# Reading a small binder on a nucleotidyltransferase domain

The target is a polymerase nucleotidyl transferase domain-containing protein from Actinomycetes, possibly one domain of a longer chain. The binder is a 69-residue minibinder. Nothing here has been tested at the bench: a model predicts the structures and every effect on binding.

Target sequence: MALAVDIAEAIRRIARWAAERDDIAGVLLVGSRARGTARPESDIDVVVLSRDTNRYRDGAWVDELAIAELTGTRPWGAITEYRLVAAGGFEVEINIGHPDWARTDPIDPGTRRVVTEGARIVHDPGGVLAALLHACGRLPGPRS

Starting binder sequence: MYYILIERDGRPLALEFRDEEEFERLAEILEEKAISEDEDGVIRLPDGSRVLFTRFFMRRFFRRFLRRR

Co-folded model of the target and the binder:
């Protein structure tokens, strides 16, 4: 269908949406699609770092993103999990937390686990994610 | 919130704490019992359990951490 959004387009829309918002410090693709082991039906998993996570609590931003419909919200302390289902049937899981998730002094062991299992930077206007990946041994430093 | 993520024999468990003192008391006990720690901060206990301490829980990655698919 002309209205179907494929995987690559969904990721591009997330990146564009994030770039238009002054509170978003970064977007990181994670999971099997970041690792290169994804199957066609695999979910899209992303971490969104927002300096103002309250902006996203009511889910209205999902309509603005225009890739999928919100089907669930689950808070896990500092991270809120938003589950979306696209018209094509694939799922998008958007995990929104504060940029402290990406701190490197020290690196949170849970964050390190996520990064080392596969991560690809989608949006990183301030270099926060580049610094995190470098500290986890997954990306050369900014000057190298 | 503070999380202690435990896996034993493929069975995952997440312990959630609001109180930092309660979290640290159990974490210290587990760290004292640990026989090794890898580069990612995962400790291993004598009974074969693997343990991770985190402030940032993401449920889908908890299963992946413990199961190594």
């Amino acid at each position: 269908m002309a209205l179907a959004v494929d995987i690559a387009e969904a990721i591009r829309r997330i990146a564009r949406w994030a770039a238009e918002r002054d509170d978003i410090a970064g977007v990181l693709l994670v999971g099997s699609r970041a690792r290169g082991t994804a199957r066609p039906e695999s979910d899209i998993d992303v971490v969104v770092l927002s300096r103002d996570t309250n902006r996203y609590r009511d889910g209205a931003w999902v309509d603005e993103l225009a890739i999928a419909e919100l089907t669930g919200t689950r808070p896990w302390g500092a991270i809120t999990e938003y589950r979306l289902v696209a018209a094509g049937g694939f799922e998008v899981e958007i995990n929104i937390g504060h940029p402290d998730w990406a701190r490197t002094d020290p690196i949170d062991p849970g964050t390190r686990r996520v990064v080392t299992e596969g991560a690809r930077i989608v949006h990183d206007p301030g270099g926060v994610l580049a610094a995190l990946l470098h500290a986890c041994g997954r990306l050369p430093g900014p000057r190298s | 919130m503070y999380y202690i993520l435990i896996e034993r024999d493929g069975r995952p468990l997440a312990l959630e704490f609001r109180d930092e003192e309660e979290f640290e008391r159990l974490a210290e006990i587990l760290e004292e019992k640990a026989i090794s720690e890898d580069e990612d901060g995962v400790i291993r206990l004598p009974d074969g359990s693997r343990v991770l301490f985190t402030r940032f829980f993401m449920r889908r990655f908890f299963r992946r951490f413990l199961r190594r698919r």

In the starting pose, the binder's strand 5, the loop after it and helix 2 make most of the contact. F56, in the loop, sits among the target's A78, I79, D100, W101 and D108, while F57 lies against W76. On helix 2, F61 meets V30, G31 and V114. R60 forms salt bridges with the acidic D43, D45, E91 and E93, and R64 forms one with E117. At the edges, L52 on strand 5 touches P109, and Y3 on strand 1 reaches G77.

This design is the first incumbent. Each variant below changes the current incumbent, and a useful exercise is to guess the result before reading on.

## Strand 5 and the loop after it

The first variant makes two replacements, L52F on strand 5 and F61I on helix 2. Predicted affinity is about the same, and the incumbent stays. F52 keeps L52's contact with P109 and adds G110 and R113. I61 keeps V114 and gains G110, but leaves V30 and G31. Gains at one site may offset losses at the other, though the pair cannot be separated.

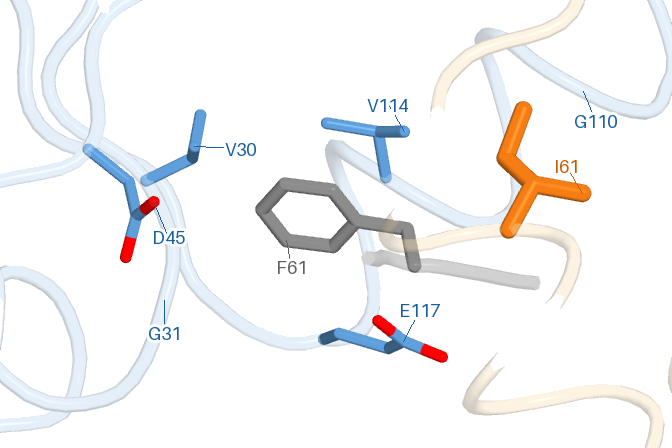
F61I, with the old side chain gray, the new one orange and target residues including V30, G31, G110 and V114 blue. Throughout, dashed lines are the polar contacts of just the one model drawn; some don't hold up in repeat predictions, and the text doesn't count them.

The next replacement is F56K, in the loop. Predicted affinity is far lower, so F56 remains. The phenylalanine is surrounded by A78, I79, D100, W101 and D108; with K56 the model cannot place the complex reliably, leaving no new contacts to read. A charged side chain is probably a poor stand-in for an aromatic ring beside I79 and W101.

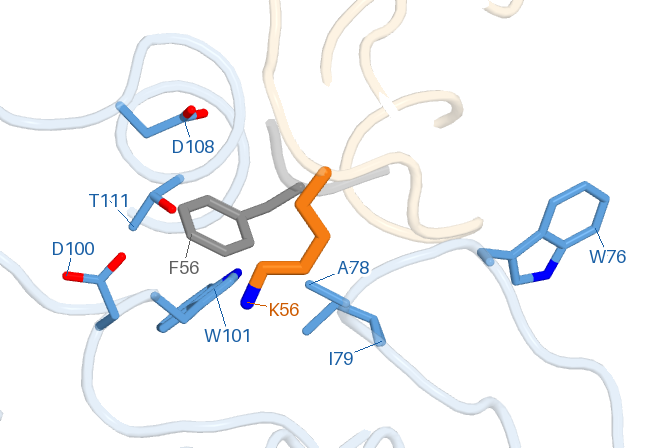
F56K laid onto the earlier design's pose, with A78, I79, D100, W101 and D108 of the target.

L52Y tests strand 5 alone. Predicted affinity is lower, and L52 stays. Y52 keeps P109 and adds R113, while F56 loses I79. The contacts do not explain the drop: L52F with F61I loses the same F56 contact at no predicted cost.

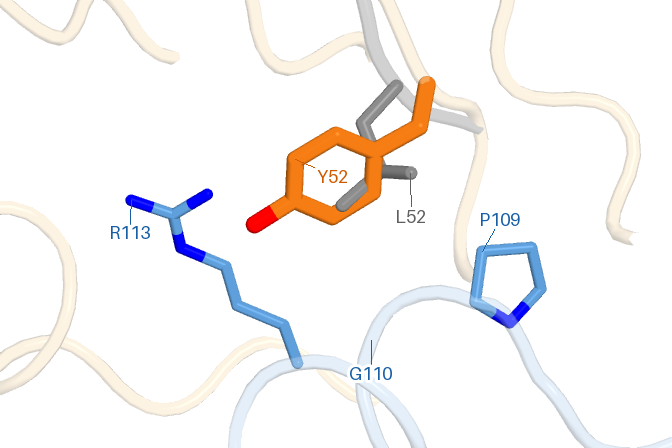
L52Y beside P109, G110 and R113 of the target.

## Helix 2 beside E117

R64D reverses a charge on helix 2. Predicted affinity is about unchanged, and the incumbent keeps R64. That arginine forms a salt bridge with E117 but also sits near R35, which carries the same charge. D64 still touches E117, now as like beside like. The arginine's attraction to E117 may already have been largely offset by repulsion from R35.

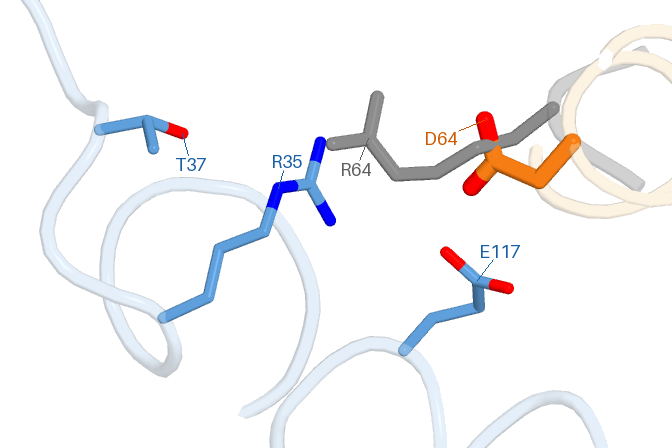
R64D near R35, T37 and E117 of the target.

Two helix 2 replacements come next, F61L and R64F. Predicted affinity is higher, and both carry forward in a new incumbent. L61 leaves V30, G31 and V114 for G110 and R113. F64 gives up the salt bridge with E117 but lies against G31, V114 and E117, and its backbone hydrogen-bonds to R113. The binder's R67 now forms a salt bridge with E117. F64 probably covers some of the nonpolar surface F61 leaves, but the pair shares the credit.

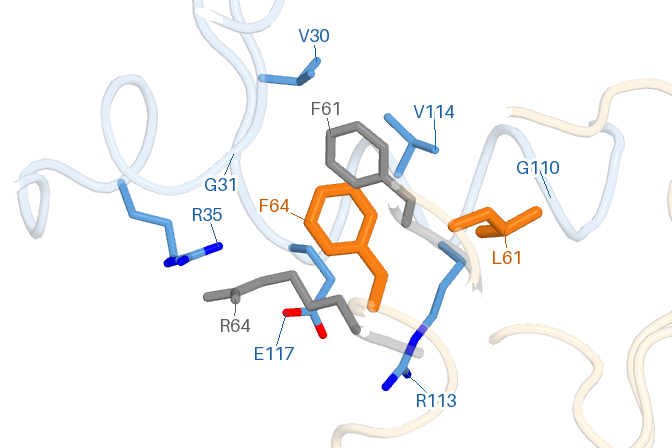
F61L and R64F among V30, G31, G110, R113, V114 and E117 of the target.

## From the loop into helix 2

Another variant carries four replacements: F53M, M58K, R59K and R69Y. Predicted affinity is far lower, and none is kept. In the incumbent, F53 grazes D108, P109 and G110; M58 touches V47, N95 and W101; R59 lies against W76 and forms salt bridges with E81 and E93; R69 sits near the like-charged R113. The variant has no reliable pose. Placing a charge at 58, beside V47 and W101, may contribute, but nothing isolates it.

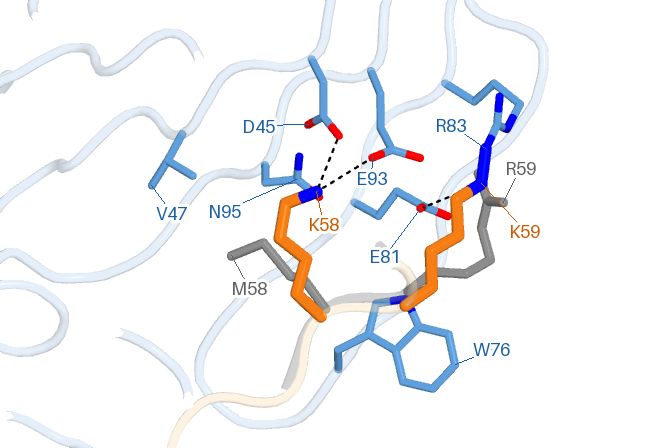
M58K and R59K near V47, W76, E81, E93 and N95 of the target.

M58F changes only the loop residue just before helix 2. Predicted affinity is higher, and F58 joins the incumbent. M58 touches V47, N95 and W101; F58 keeps V47 and N95, leaves W101, and adds I79 and V114. The aromatic ring probably covers this largely nonpolar patch better, and as a single replacement it earns the gain itself.

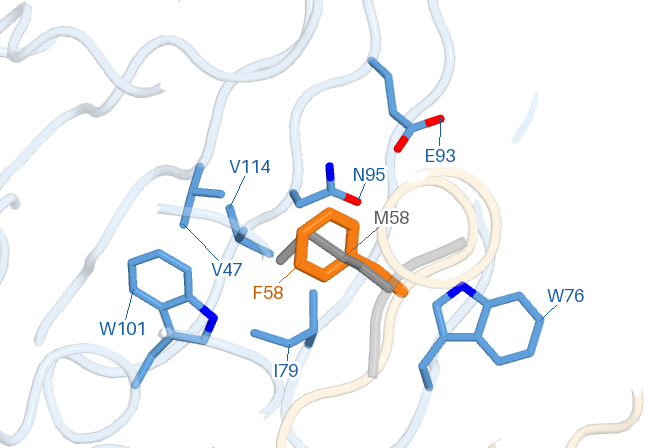
M58F among V47, I79, N95, W101 and V114 of the target.

F56G, R59M, F64W and F65V arrive together. Predicted affinity is far lower, and the incumbent stands. G56 has no side chain and keeps only a backbone hydrogen bond to W101. M59 still touches W76 but loses the salt bridges with E81 and E93. W64 holds V30 and G31 and reaches D45, but leaves V114 and E117. V65 gains contact with R113. Losing the ring at 56 is a plausible part of the cost, though the four are not separated.

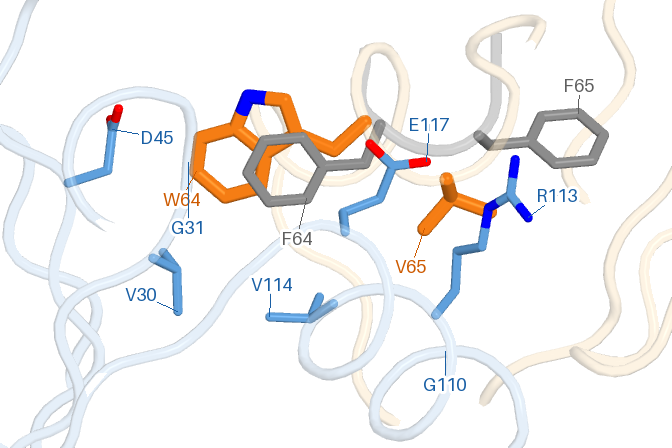
F64W and F65V near V30, G31, D45, R113, V114 and E117 of the target.

The next variant combines F53Y, F58K, L61I and R67V. Predicted affinity is far lower, and all four are dropped. No reliable pose remains to compare. In the incumbent, F58 touches V47, I79, N95 and V114, L61 touches G110 and R113, and R67 forms a salt bridge with E117. Valine cannot form that bridge, and a charged K58 probably suits I79 and V114 poorly; their shares are unknown.

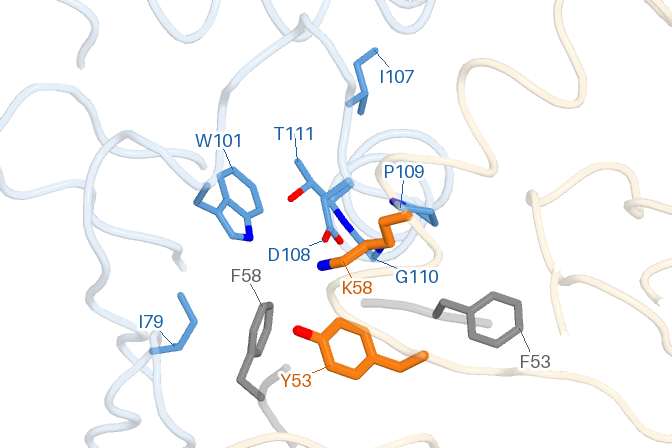
F53Y and F58K laid onto the earlier design's pose, with I79, W101, D108, P109 and G110 of the target.

F64R puts arginine back at 64, now with L61 and F58 in place. Predicted affinity is far lower, so F64 stays. R64 regains the salt bridge with E117 and keeps the backbone hydrogen bond to R113, but loses V30, G31 and V114 and sits near R35. In this setting, nonpolar contact seems worth more than the added charge pair.

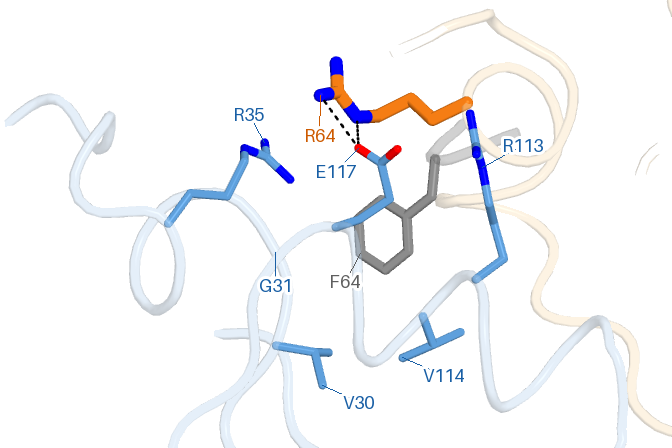
F64R near V30, G31, R35, V114 and E117 of the target.

## Helix 1, then back to the contact face

I29E lies on helix 1. Predicted affinity is about level, and I29 stays. Neither side chain touches the target; the one change is that R60 no longer rests against E93. Distance from the interface probably explains the small effect.

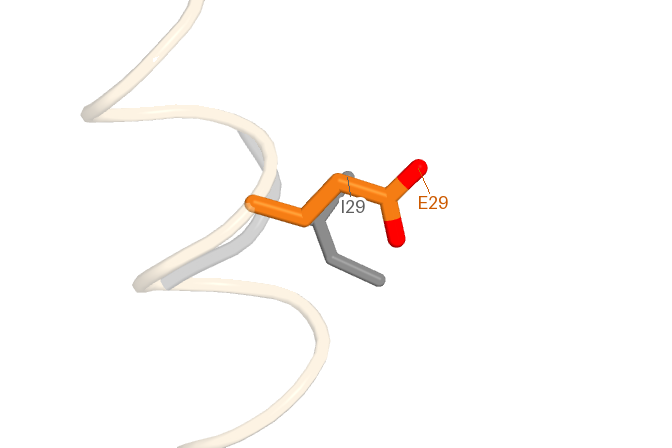
I29E, with no target residue close enough to be drawn.

F53L on strand 5 and L61I on helix 2 form the next variant. Predicted affinity is far lower, and neither is adopted. L53 grazes the same D108, P109 and G110 as F53. I61 exchanges G110 and R113 for V114. The different shape at 61 may matter, but these contacts do not account for so large a fall.

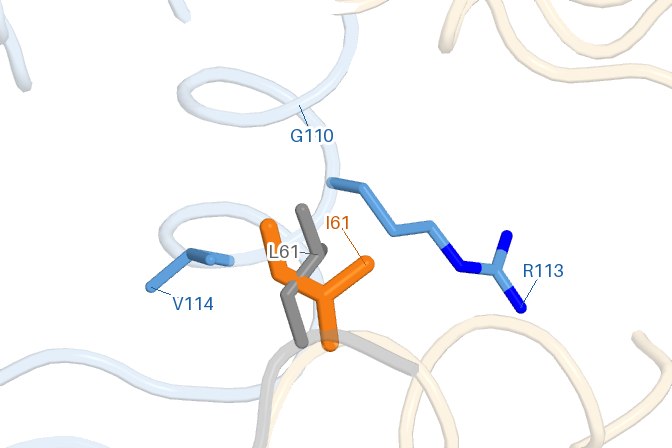
L61I near G110, R113 and V114 of the target.

D40L, F58Y, R60M and F65L are made together. Predicted affinity is far lower, and the incumbent holds. L40 still touches R112, R113 and T116 but loses D40's salt bridge with R113 and hydrogen bond to T116. Y58 leaves V47 and V114 for W76. M60 loses salt bridges with D43, D45 and E93, while R63 gains one with D45. L65 loses a slight contact with R113. Removing the negative charge beside R113 is one plausible cost among four changes.

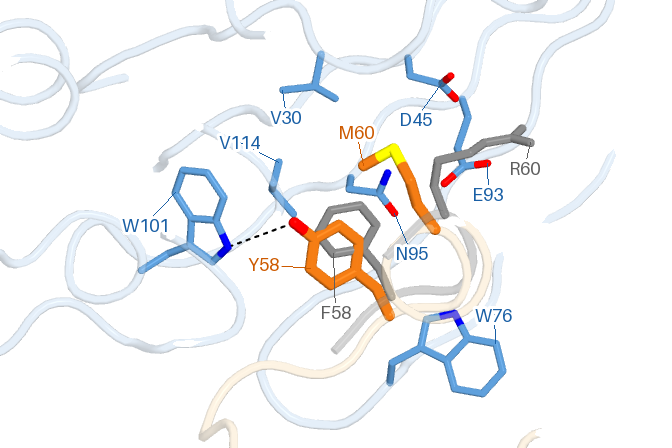
F58Y and R60M near V30, D45, W76, E93, N95 and V114 of the target.

## Strand 1 and the W76 side

Y3F is a single replacement on strand 1. Predicted affinity is about the same, and Y3 stays for now. The tyrosine side chain hydrogen-bonds to the backbone of W76; F3 cannot, and only skims that residue. The hydrogen bond seems to add little here.

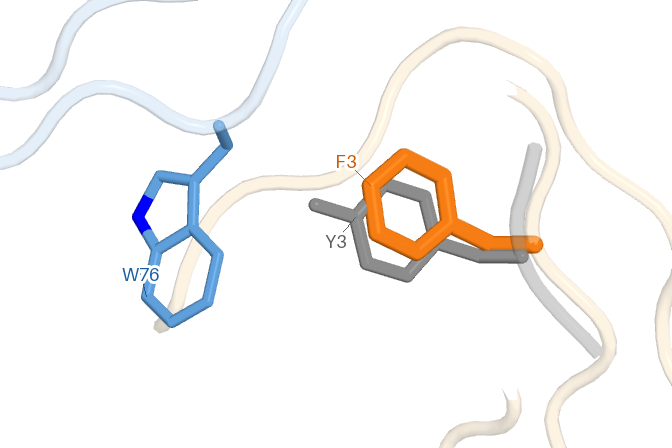
Y3F beside W76 of the target.

The next variant has Y3F again, with I35V, S49R and R60G. Predicted affinity is higher, and all four carry forward. F3 now rests against W76. Positions 35 and 49 touch nothing on the target before or after. G60 gives up salt bridges with D43, D45 and E93, but R63 forms one with D45 and D38 forms one with R113. These may compensate for the lost charge pairs. Since Y3F alone changes little, the gain lies in the other replacements or the combination.

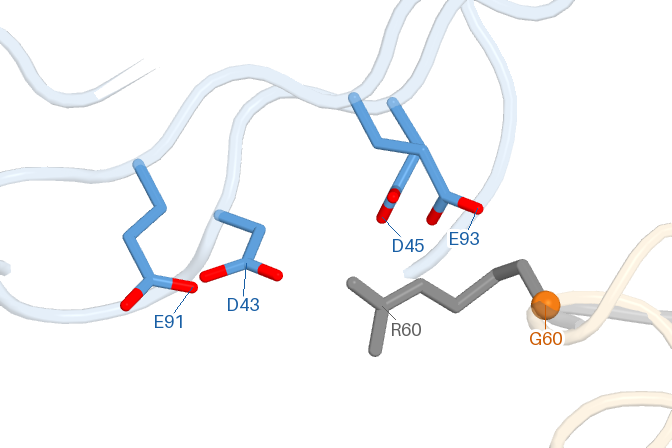
R60G near D43, D45, E91 and E93 of the target.

F3Y, R18S, D19S and L61F follow. Predicted affinity is far lower, and the incumbent is unchanged. Y3 recovers its hydrogen bond to W76, and positions 18 and 19 have no target contact. F61 keeps G110 and R113 and adds V114, but F58 loses V114 and F65 loses its backbone hydrogen bond to R113. The larger side chain at 61 may displace F58, though the bundle leaves this open.

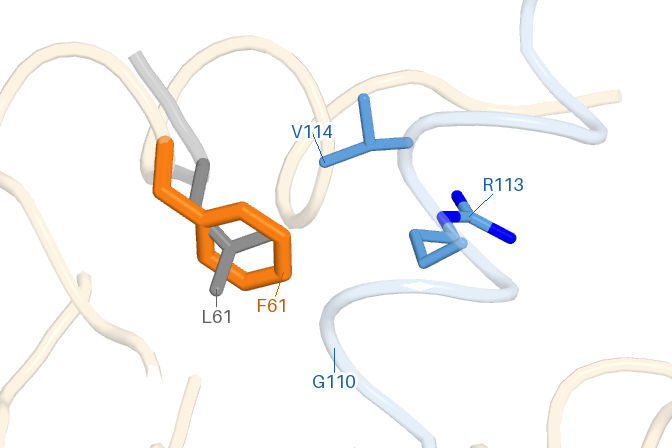
L61F near G110, R113 and V114 of the target.

## Around R113 and D108

R50K, F58D, R59K and F65H make up another variant. Predicted affinity is far lower, and nothing is kept. No reliable pose results. In the incumbent, F58 touches I79, N95 and V114, R59 lies against W76 and E81, F65 hydrogen-bonds to R113 through its backbone, and R50 sits near the like-charged R113. A negative charge at 58 is probably unwelcome beside I79 and V114, but it is one change of four.

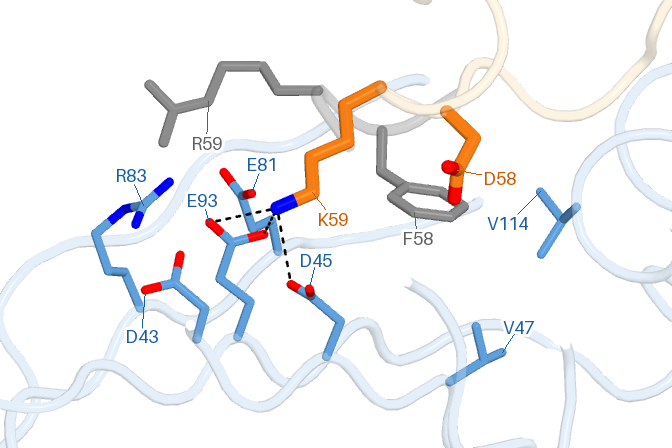
F58D and R59K near D45, V47, E81, E93 and V114 of the target.

E39R and R55Y change two loop residues. Predicted affinity is lower, and both are rejected. R55 sits near the like-charged R103; Y55 removes that clash of charge and keeps the backbone hydrogen bond to D108. E39 grazes R112 and R138, while R39 grazes only R112. Putting a positive charge beside R112 may outweigh any relief at 55.

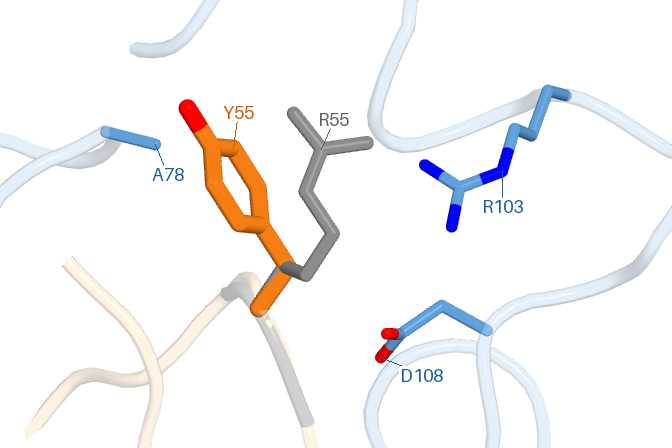
R55Y near A78, R103 and D108 of the target.

E39D and L52S are paired next. Predicted affinity is far lower, and the incumbent remains. D39 no longer reaches the target, and S52 loses P109. The whole pose shifts: D38 and D40 lose their salt bridges with R113, while E7 gains one. Small, polar serine probably holds P109 less well than leucine, but the pair is not separated.

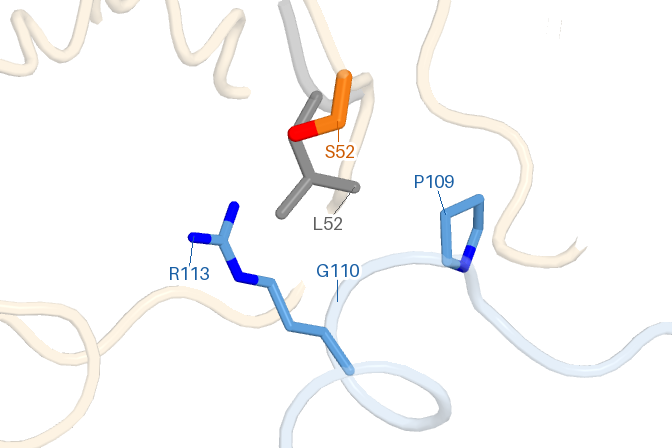
L52S near P109, G110 and R113 of the target.

The best design overall is therefore the incumbent carrying Y3F, I35V, S49R, M58F, R60G, F61L and R64F. Its predicted affinity is far higher than the starting design's.

Best binder sequence: MYFILIERDGRPLALEFRDEEEFERLAEILEEKAVSEDEDGVIRLPDGRRVLFTRFFFRGLFRFFLRRR

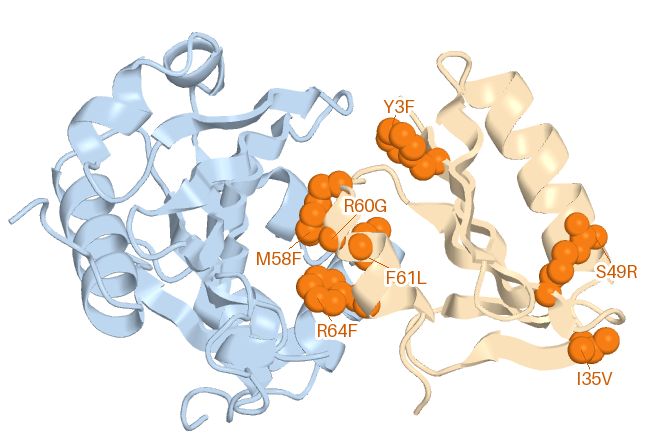
The whole final complex, with the target pale blue, the binder pale orange and the side chains that differ from the start as orange spheres.

## What this target wants from a binder

The predictions favor a nonpolar, largely aromatic center with charged residues around it. At 56, keep phenylalanine among A78, I79 and W101; lysine alone is predicted to be very costly. At 58, phenylalanine is the clearest single gain. Lysine, aspartate and tyrosine there all appear in much weaker variants, but always alongside other changes.

At 64, phenylalanine suits V30, G31 and V114, and returning to arginine is strongly disfavored once L61 and F58 are present. Leucine at 61 belongs to the best design, while isoleucine and phenylalanine have been tried there only in combinations. At 52, leucine against P109 is the safe choice: tyrosine alone is predicted to be worse, and serine is doubtful.

Around this center, match charge to charge. Acidic D38 and D40 suit the target's R113, and basic R63 and R67 suit D45, E93 and E117. Not every charge pair pays, though: the best design lacks R60 and R64. Avoid putting charge into the nonpolar center, and avoid judging a replacement by its number of contacts alone.